Mutating a minibinder against a Gracilibacillus MarR family regulator

The target was a DNA-binding transcriptional regulator of the MarR family from Gracilibacillus.

Target sequence: MEQHSFFENFIAFTASVHRVTHELTIDCIPDNITPVQYSIMELIAVSDPLTLSQISDCLRISLPNASREVRKLNEKKLLKKTGDLNDRRKQYIQLSQQGEKIMSGIFECIKERLQKRLNGISEEELKQGERAMSVLMDNVFAEDN

Starting binder sequence: MEMTEKERRKRLLRRLYRLYRRFYRRYREAVRRGDEERAVRYYYYFTAVKGLMFLLAILWGMMREFFRLFFQ

The two are predicted to dock like this:
Amino acid sequence: MEQHSFFENFIAFTASVHRVTHELTIDCIPDNITPVQYSIMELIAVSDPLTLSQISDCLRISLPNASREVRKLNEKKLLKKTGDLNDRRKQYIQLSQQGEKIMSGIFECIKERLQKRLNGISEEELKQGERAMSVLMDNVFAEDN
Amino acid sequence: MEMTEKERRKRLLRRLYRLYRRFYRRYREAVRRGDEERAVRYYYYFTAVKGLMFLLAILWGMMREFFRLFFQ
């Protein structure tokens, strides 16, 4: 019998992070922002400025669909576009100041929901989690690997 | 030892951010090569690391540190 491996546990852990993050997030998104639009804003919020092609590839949506949703977000003044000095057809997309404000409000909403979910978890249990993460960073994810 | 709990947590967030960047670079490389399976894998990984960092930052009251890493 093959032992339950660390790798299988890591994959299961990443799946749990995705599930919980989704559960905490779904009701925090403003009604005037569609799920695709939120995905675009979230991607840009944590990335360097991106082209439409990169957004399309990342989210696995068609280029016309990505273009349409970016246009709608830009009309709402939640994004801004900058041109590439070397290629006028390239436009880089990033959050506007208002887009950053919207994302900050969503994150505050998620924080409140997470705090409620953690009600009843002891400080000792949280410290155990911190220690486990440090062990992983020191050994499994050491920078020279 | 002189390192505080907050300093240890700050260090962990920075280390996780570097892991996020490593997975993000691997994702971009996979997309460039047309390697769809690797692109999906590393997209899943870097978004999971970001999600974990976000949850930890909320728990620890370190959203300023999180914003500095992800929002300029």

All complex structures and binding effects described here were predicted by computation, not measured.

The first candidate, R9Q/A48L/F70M, was predicted to grip the target less firmly than the starting design. In the original binder, Arg9 formed a salt bridge with target Glu130, Ala48 lay against target Thr14 and His18, and Phe70 touched target Val46. The mutant could not be placed reliably, so its contacts offered no explanation, and the starting design was retained.

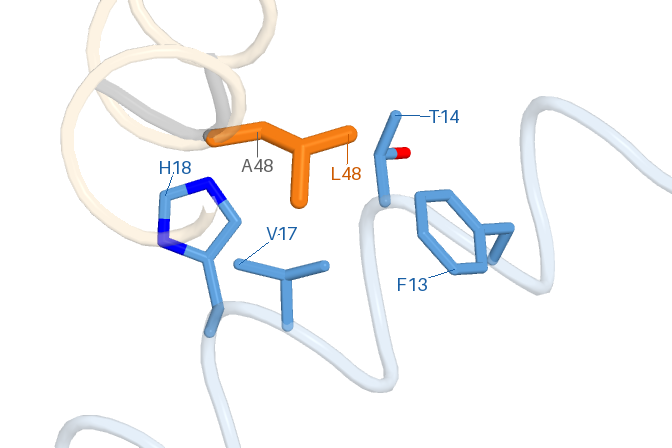
A48L laid onto the earlier design's pose, with the old side chain in gray, the new one in orange, and target Phe13, Thr14, Val17 and His18 in blue. These views use one predicted model apiece and draw its polar contacts as dashes; the discussion ignores those that don't recur across predictions.

R22L/Y44T/F71Y was flagged as a possible gain in predicted affinity over the starting design. Leu22 settled against target Phe141, which arginine had only grazed, and Tyr71 met target Leu43 and Cys58 instead of Ala45. Thr44 gave up the tyrosine's packing on target Thr14, Ala15 and His18 but kept a backbone hydrogen bond to the histidine. Better hydrophobic pairing may have helped, but the whole binder also shifted, and no single mutation could be credited. This became the best design so far.

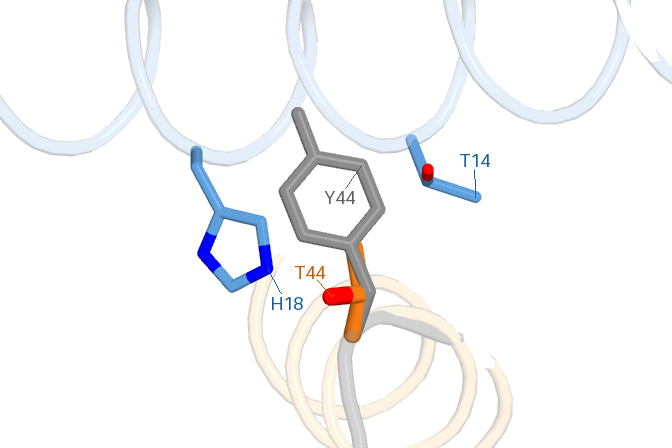
Y44T near target Thr14 and His18, with the old binder laid onto the new pose.

The effect of R15I, relative to the best design so far, was to reduce predicted binding. Binder Arg15 had made a hydrogen bond to target Ser134 and a salt bridge to Asp138 while lying along Met137. Isoleucine touched target Glu130 and Met133 instead. Its short, nonpolar side chain could replace neither polar interaction, which may have contributed to the loss. Arg15 stayed.

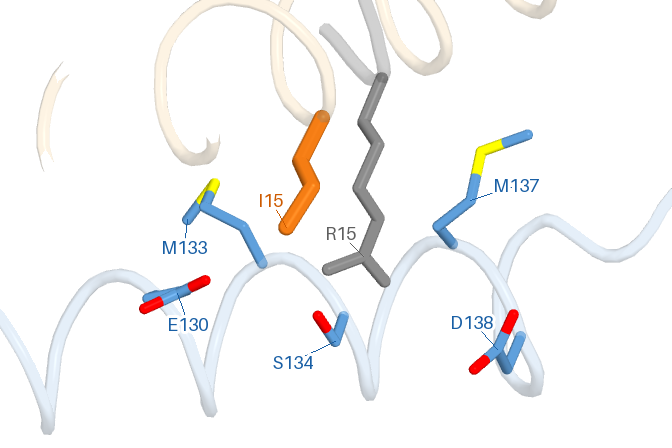
R15I with target Glu130, Met133, Ser134, Met137 and Asp138.

With R25I/A48I/L59I, the binder's modelled hold on the target loosened greatly. Beforehand, Arg25 had paired with target Glu143, Ala48 had fitted against target Thr14 and Val17, and Leu59 had rested on target Leu114 and Leu118. No dependable arrangement emerged for the mutant. Isoleucine branches close to the backbone and might have crowded a closely fitted helix, but the cause remained uncertain and all three mutations were dropped.

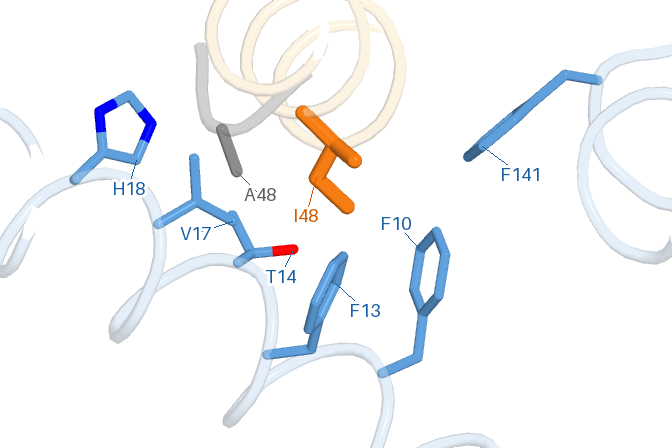
A48I among target Phe13, Thr14, Val17 and His18.

R25Y/T47Q yielded a binder expected to grip less firmly than the best design so far. Tyr25 lost the salt bridge to target Glu143 and found no lasting partner. Gln47 touched target His18 without the threonine's hydrogen bond, and the backbone bonds from binder Thr44 and Ala48 to that histidine also disappeared. Either set of polar losses could have mattered, and neither mutation was kept.

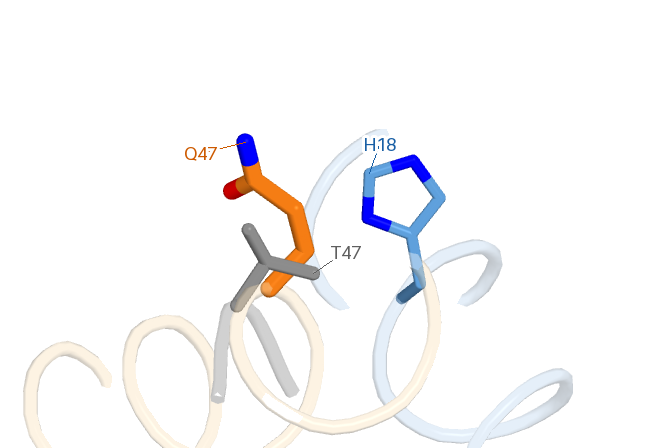
T47Q beside target His18.

For L16K/I58V/L59W, the prediction flagged a large possible loss of affinity. All three original residues made nonpolar contacts: Leu16 with target Met137, Ile58 with target Phe107, Ile110 and Lys111, and Leu59 with target Leu114 and Leu118. Introducing a charge, a shorter side chain and a bulky ring plausibly spoiled this fit, although the mutant's placement was too uncertain to show how. The candidate was discarded.

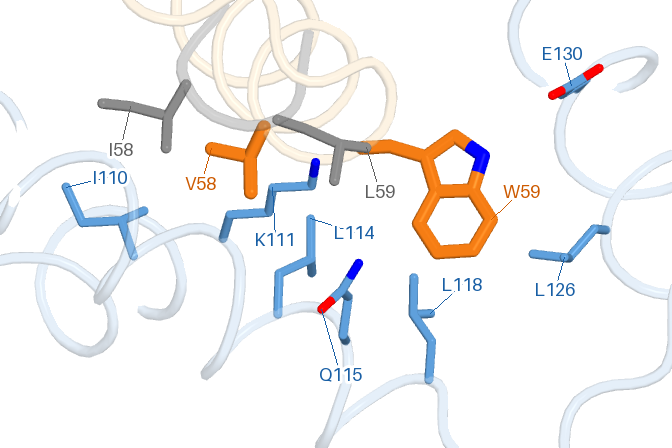
L59W and I58V with target Ile110, Lys111, Leu114 and Leu118.

What G51D did to computed binding was to improve it. Binder Gly51, lacking a side chain, had scarcely reached target Val17 and Thr21. Aspartate packed against Thr21 and formed a hydrogen bond with target His18, while binder Met63 gained a contact with target Phe107. Because this was a single mutation, the gain belonged to it, probably through filling a gap with a polar group suited to the histidine. Asp51 was carried forward.

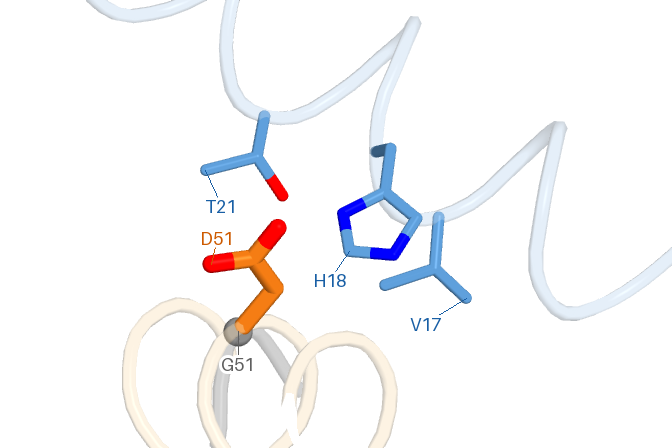
G51D with target Val17, His18 and Thr21.

With L12F/K50R, the predicted hold tightened relative to the Asp51 design. Binder Leu12 had only brushed target Met133 and Met137, whereas Phe12 lay against both and against target Glu130. Binder Leu52 also gained contact with Met133. Neither lysine nor arginine at binder position 50 had a steady partner at this stage. Flexible methionine side chains mould well around aromatic rings, making Phe12 a plausible contributor, though it was not tested alone. Both mutations were kept.

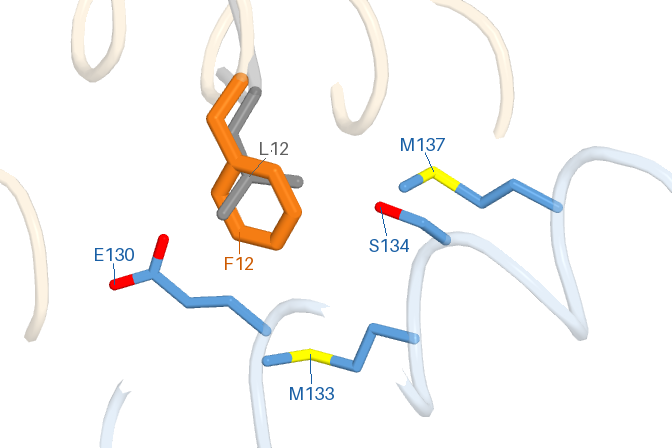
L12F with target Glu130, Met133, Ser134 and Met137.

Y45F gave a binder predicted to grip about as firmly as the best design so far. Binder Tyr45 touched target Phe10, and phenylalanine, lacking the hydroxyl, touched target Ile11 and Thr14 as well. The wider contact brought no clear benefit, so Tyr45 remained.

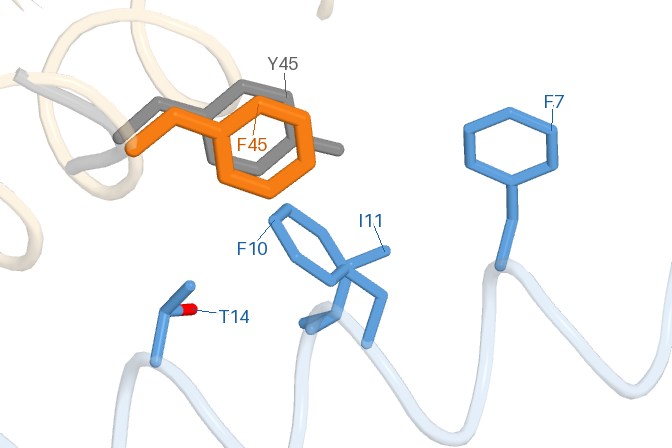
Y45F among target Phe7, Phe10, Ile11 and Thr14.

L19V/T47V/F54W was flagged for a possible loss of computed affinity. Val19 preserved the leucine's contacts with target Met137 and Phe141. Val47, similar to threonine in shape but without its hydroxyl, touched target His18 and lost the hydrogen bond. Trp54 kept the phenylalanine's contact with target Ile110, reached Thr21 and Thr25, and formed a hydrogen bond to Glu42. Elsewhere, binder Leu52 parted from target Met133. These mixed changes did not identify a cause, and the candidate was set aside.

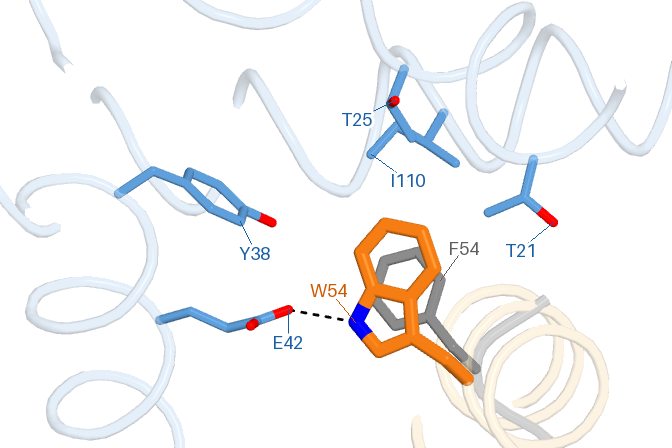
F54W with target Thr21, Thr25, Tyr38, Glu42 and Ile110.

The effect of Y45F/F54W/F67G was to improve predicted binding over the best design so far. Phe45 again spread across target Phe10, Ile11 and Thr14. Binder Phe67 had covered target Glu42, Leu43 and Val46, a surface that glycine largely vacated. Trp54 now lay on target Glu42, Val46 and Phe107 rather than Ile110, and binder Arg64 and Tyr71 also closed onto Val46. Since the same tryptophan had sat differently in the preceding candidate, removing the ring at position 67 may have made room for it. All three mutations were adopted.

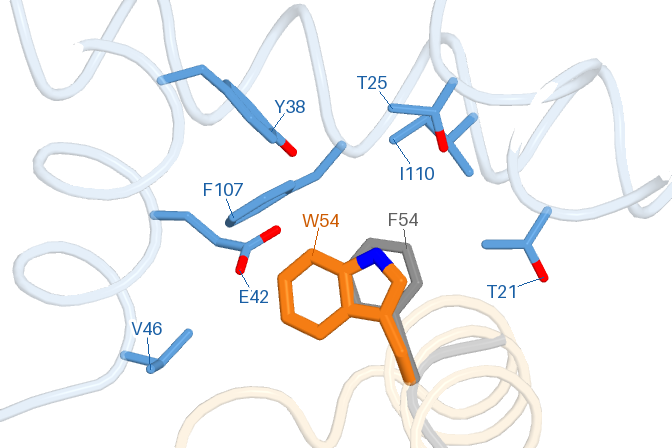
F54W with target Tyr38, Glu42, Val46, Phe107 and Ile110.

With F45M, the modelled hold was essentially unchanged from that of the new best design. Methionine kept the contacts with target Phe10 and Ile11 but not Thr14, and a salt bridge that binder Arg50 had by then formed with target Glu42 was lost. The site appeared to accept a flexible nonpolar chain as readily as a ring. Phe45 stayed in place.

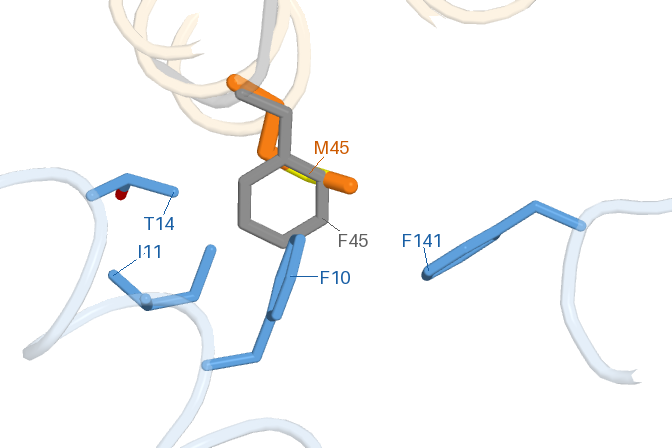
F45M with target Phe10, Ile11, Thr14 and Phe141.

R15E/T44Q yielded a binder expected to grip about as firmly as the best design so far. Glu15 lost the salt bridge with target Asp138 but retained the hydrogen bond to Ser134 and the contact with Met137. Gln44 formed a hydrogen bond to target His18 in place of the threonine's backbone bond. Taken with R15I, this suggested that reaching Ser134 and Met137 mattered more than positive charge, although compensation by Gln44 could not be excluded. Neither mutation was adopted.

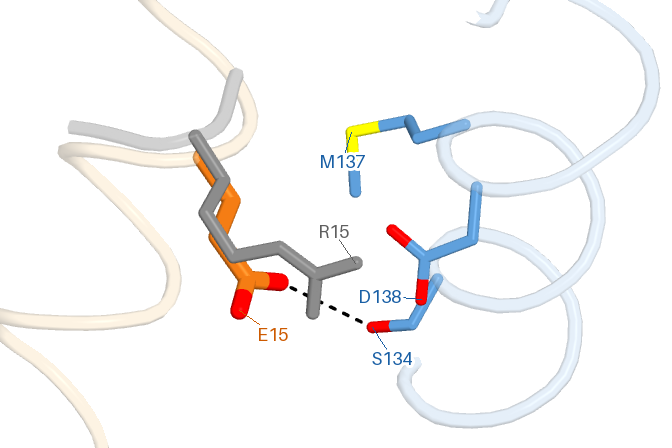
R15E with target Ser134, Met137 and Asp138.

T47R/L52I was flagged as possibly neutral for predicted affinity. Arg47 lost the threonine's hydrogen bond to target His18 and hardly met that residue, while Ile52 exchanged the leucine's contact with target Met133 for target Phe13 and Val17. Either the hydrogen bond was dispensable or the new packing offset its loss. The best design so far stood.

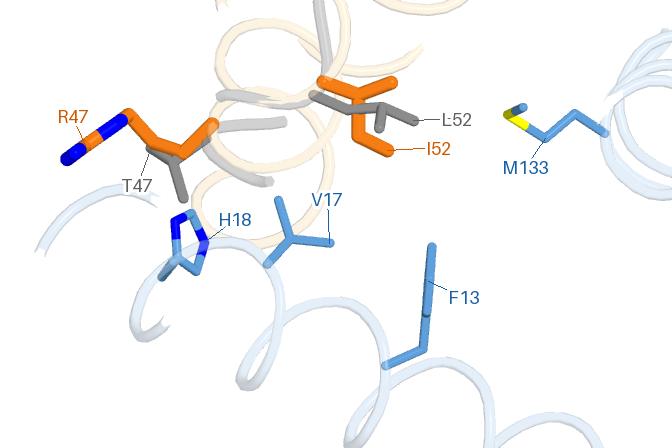
L52I and T47R with target Phe13, Val17, His18 and Met133.

What A48I/I58M did to modelled binding was to reduce it sharply. Ile48 touched target Thr14, Val17 and His18, as alanine had, but lost the backbone hydrogen bond to His18. Met58 added target Phe107 to the existing contacts with Ile110 and Lys111. Farther away, binder Leu22 and Phe23 separated from target Phe141 and Phe10, respectively. Extra bulk at position 48 may have wedged the surfaces apart, consistent with the earlier candidates that enlarged it. The pair was rejected.

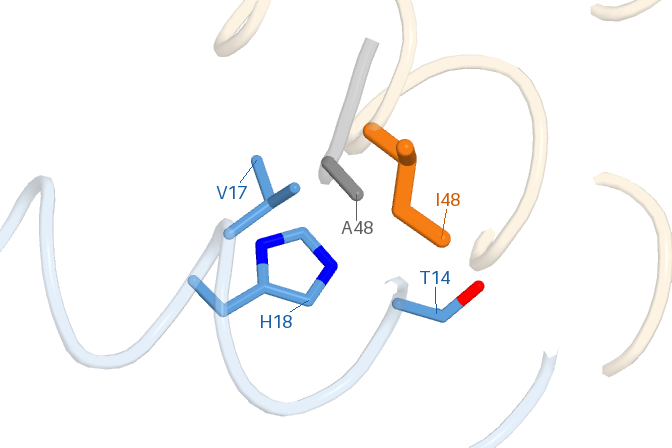
A48I against target Thr14, Val17 and His18.

With T47I/W54R/G67Y, the predicted hold loosened greatly. Ile47 touched target His18 without a hydrogen bond. Arg54 formed a salt bridge with target Glu42 but gave up the tryptophan's packing on Val46 and Phe107, while Tyr67 bonded to target Glu42 and covered Leu43 and Val46. The new polar interactions may have been a poor exchange for a broad ring on a largely nonpolar patch, though the three effects could not be separated. None was retained.

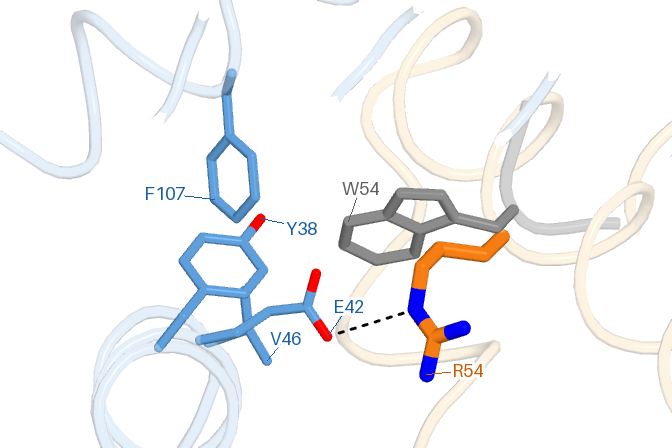
W54R with target Tyr38, Glu42, Val46 and Phe107.

L19V produced a binder computed to grip about as firmly as the best design so far. The smaller side chain still reached target Met137 and Phe141, although binder Leu52 lost contact with target Met133. This made Val19 a less likely cause of the earlier loss with L19V/T47V/F54W. Leu19 was kept.

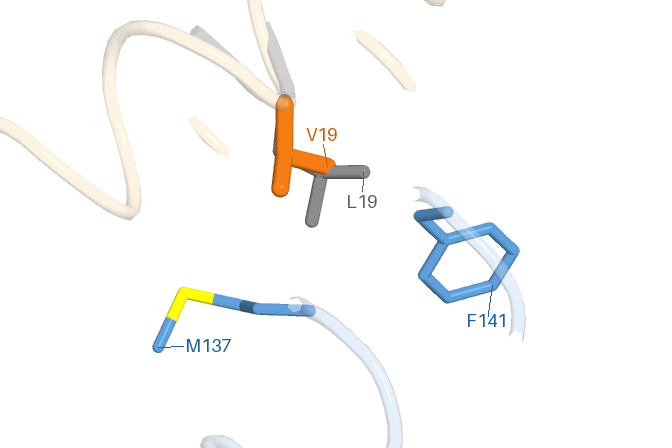
L19V beside target Met137 and Phe141.

A48Y/L59M was flagged for a large possible loss of predicted affinity. Tyr48 lay on target Thr14, Ala15 and His18, no longer reaching Val17, and the hydrogen bonds from binder positions 44, 47 and 48 to His18 all vanished. Met59 kept target Leu114 but traded Leu118 for Gln115. Crowding at position 48 was again a reasonable inference, with a possible contribution from position 59. Both mutations were dropped.

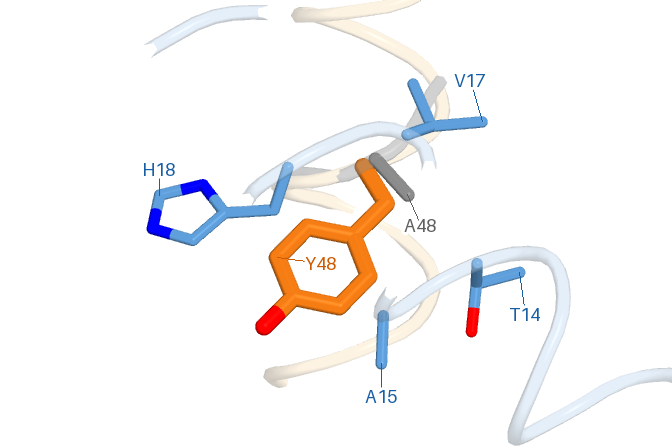
A48Y with target Thr14, Ala15, Val17 and His18.

The effect of F45M/A48G, relative to the best design so far, was to improve predicted binding. Met45 again touched target Phe10 and Ile11 but not Thr14. Gly48 only skimmed target Thr14 and Val17, and binder positions 44, 47 and 48 lost their hydrogen bonds to target His18. In exchange, binder Arg41 met target Ile11, and binder Thr44 met target Ile11 and Ala15. F45M alone had been neutral in the same design, so the gain pointed to A48G, by itself or in concert with methionine. Removing the methyl group probably let the helix settle differently against the target. Both mutations were kept.

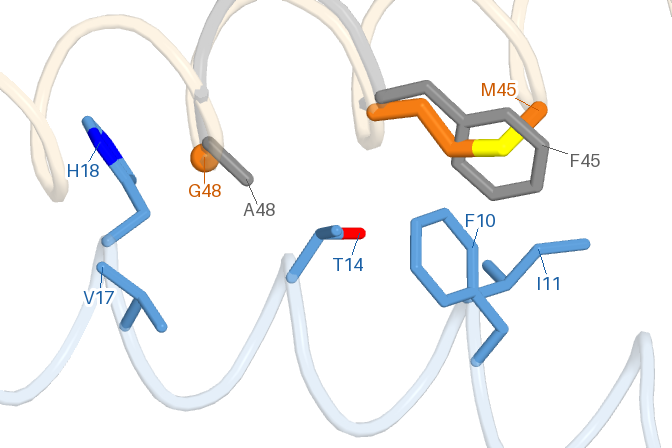
F45M and A48G with target Phe10, Ile11, Thr14, Val17 and His18.

This last candidate was the best overall, carrying L12F/R22L/Y44T/Y45M/A48G/K50R/G51D/F54W/F67G/F71Y. Its interface was modelled with confidence, and its predicted binding was far better than that of the starting design.

Final binder sequence: MEMTEKERRKRFLRRLYRLYRLFYRRYREAVRRGDEERAVRYYTMFTGVRDLMWLLAILWGMMREFGRLFYQ

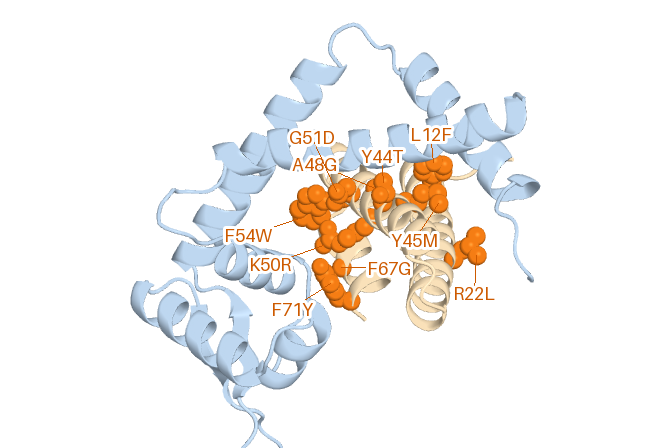
The whole final complex, with the target in pale blue, the binder in pale orange, and side chains that differ from the start as orange spheres.

Against this target, the predictions favored broad nonpolar packing supported by a few well-placed polar groups. On the binder's first helix, that meant phenylalanine at position 12 and nonpolar residues at 16, 19, 22 and 23, covering target Met133, Met137 and Phe141, with leucine or valine acceptable at 19. Position 15 suited a long polar side chain able to bond to target Ser134. On the second helix, the favored residues were methionine or an aromatic at 45 against target Phe10 and Ile11, glycine at 48, and aspartate at 51 beside target His18 and Thr21. Tryptophan at 54, accompanied by glycine at 67, covered target Val46 and Phe107. Binder Leu55, Ile58 and Leu59 covered the target stretch from Ile110 to Leu118, and Met63, Arg64 and Tyr71 on the third helix gathered around target Val46.

The predictions argued most consistently against anything larger than alanine at binder position 48, although such residues were always tested alongside other mutations. They also disfavored isoleucine at 15, and combinations that replaced Leu59 or put a positive charge at 16 or 54. Added contacts alone did not reliably improve predicted binding, and at positions 48 and 67 the favored design had no side chain at all.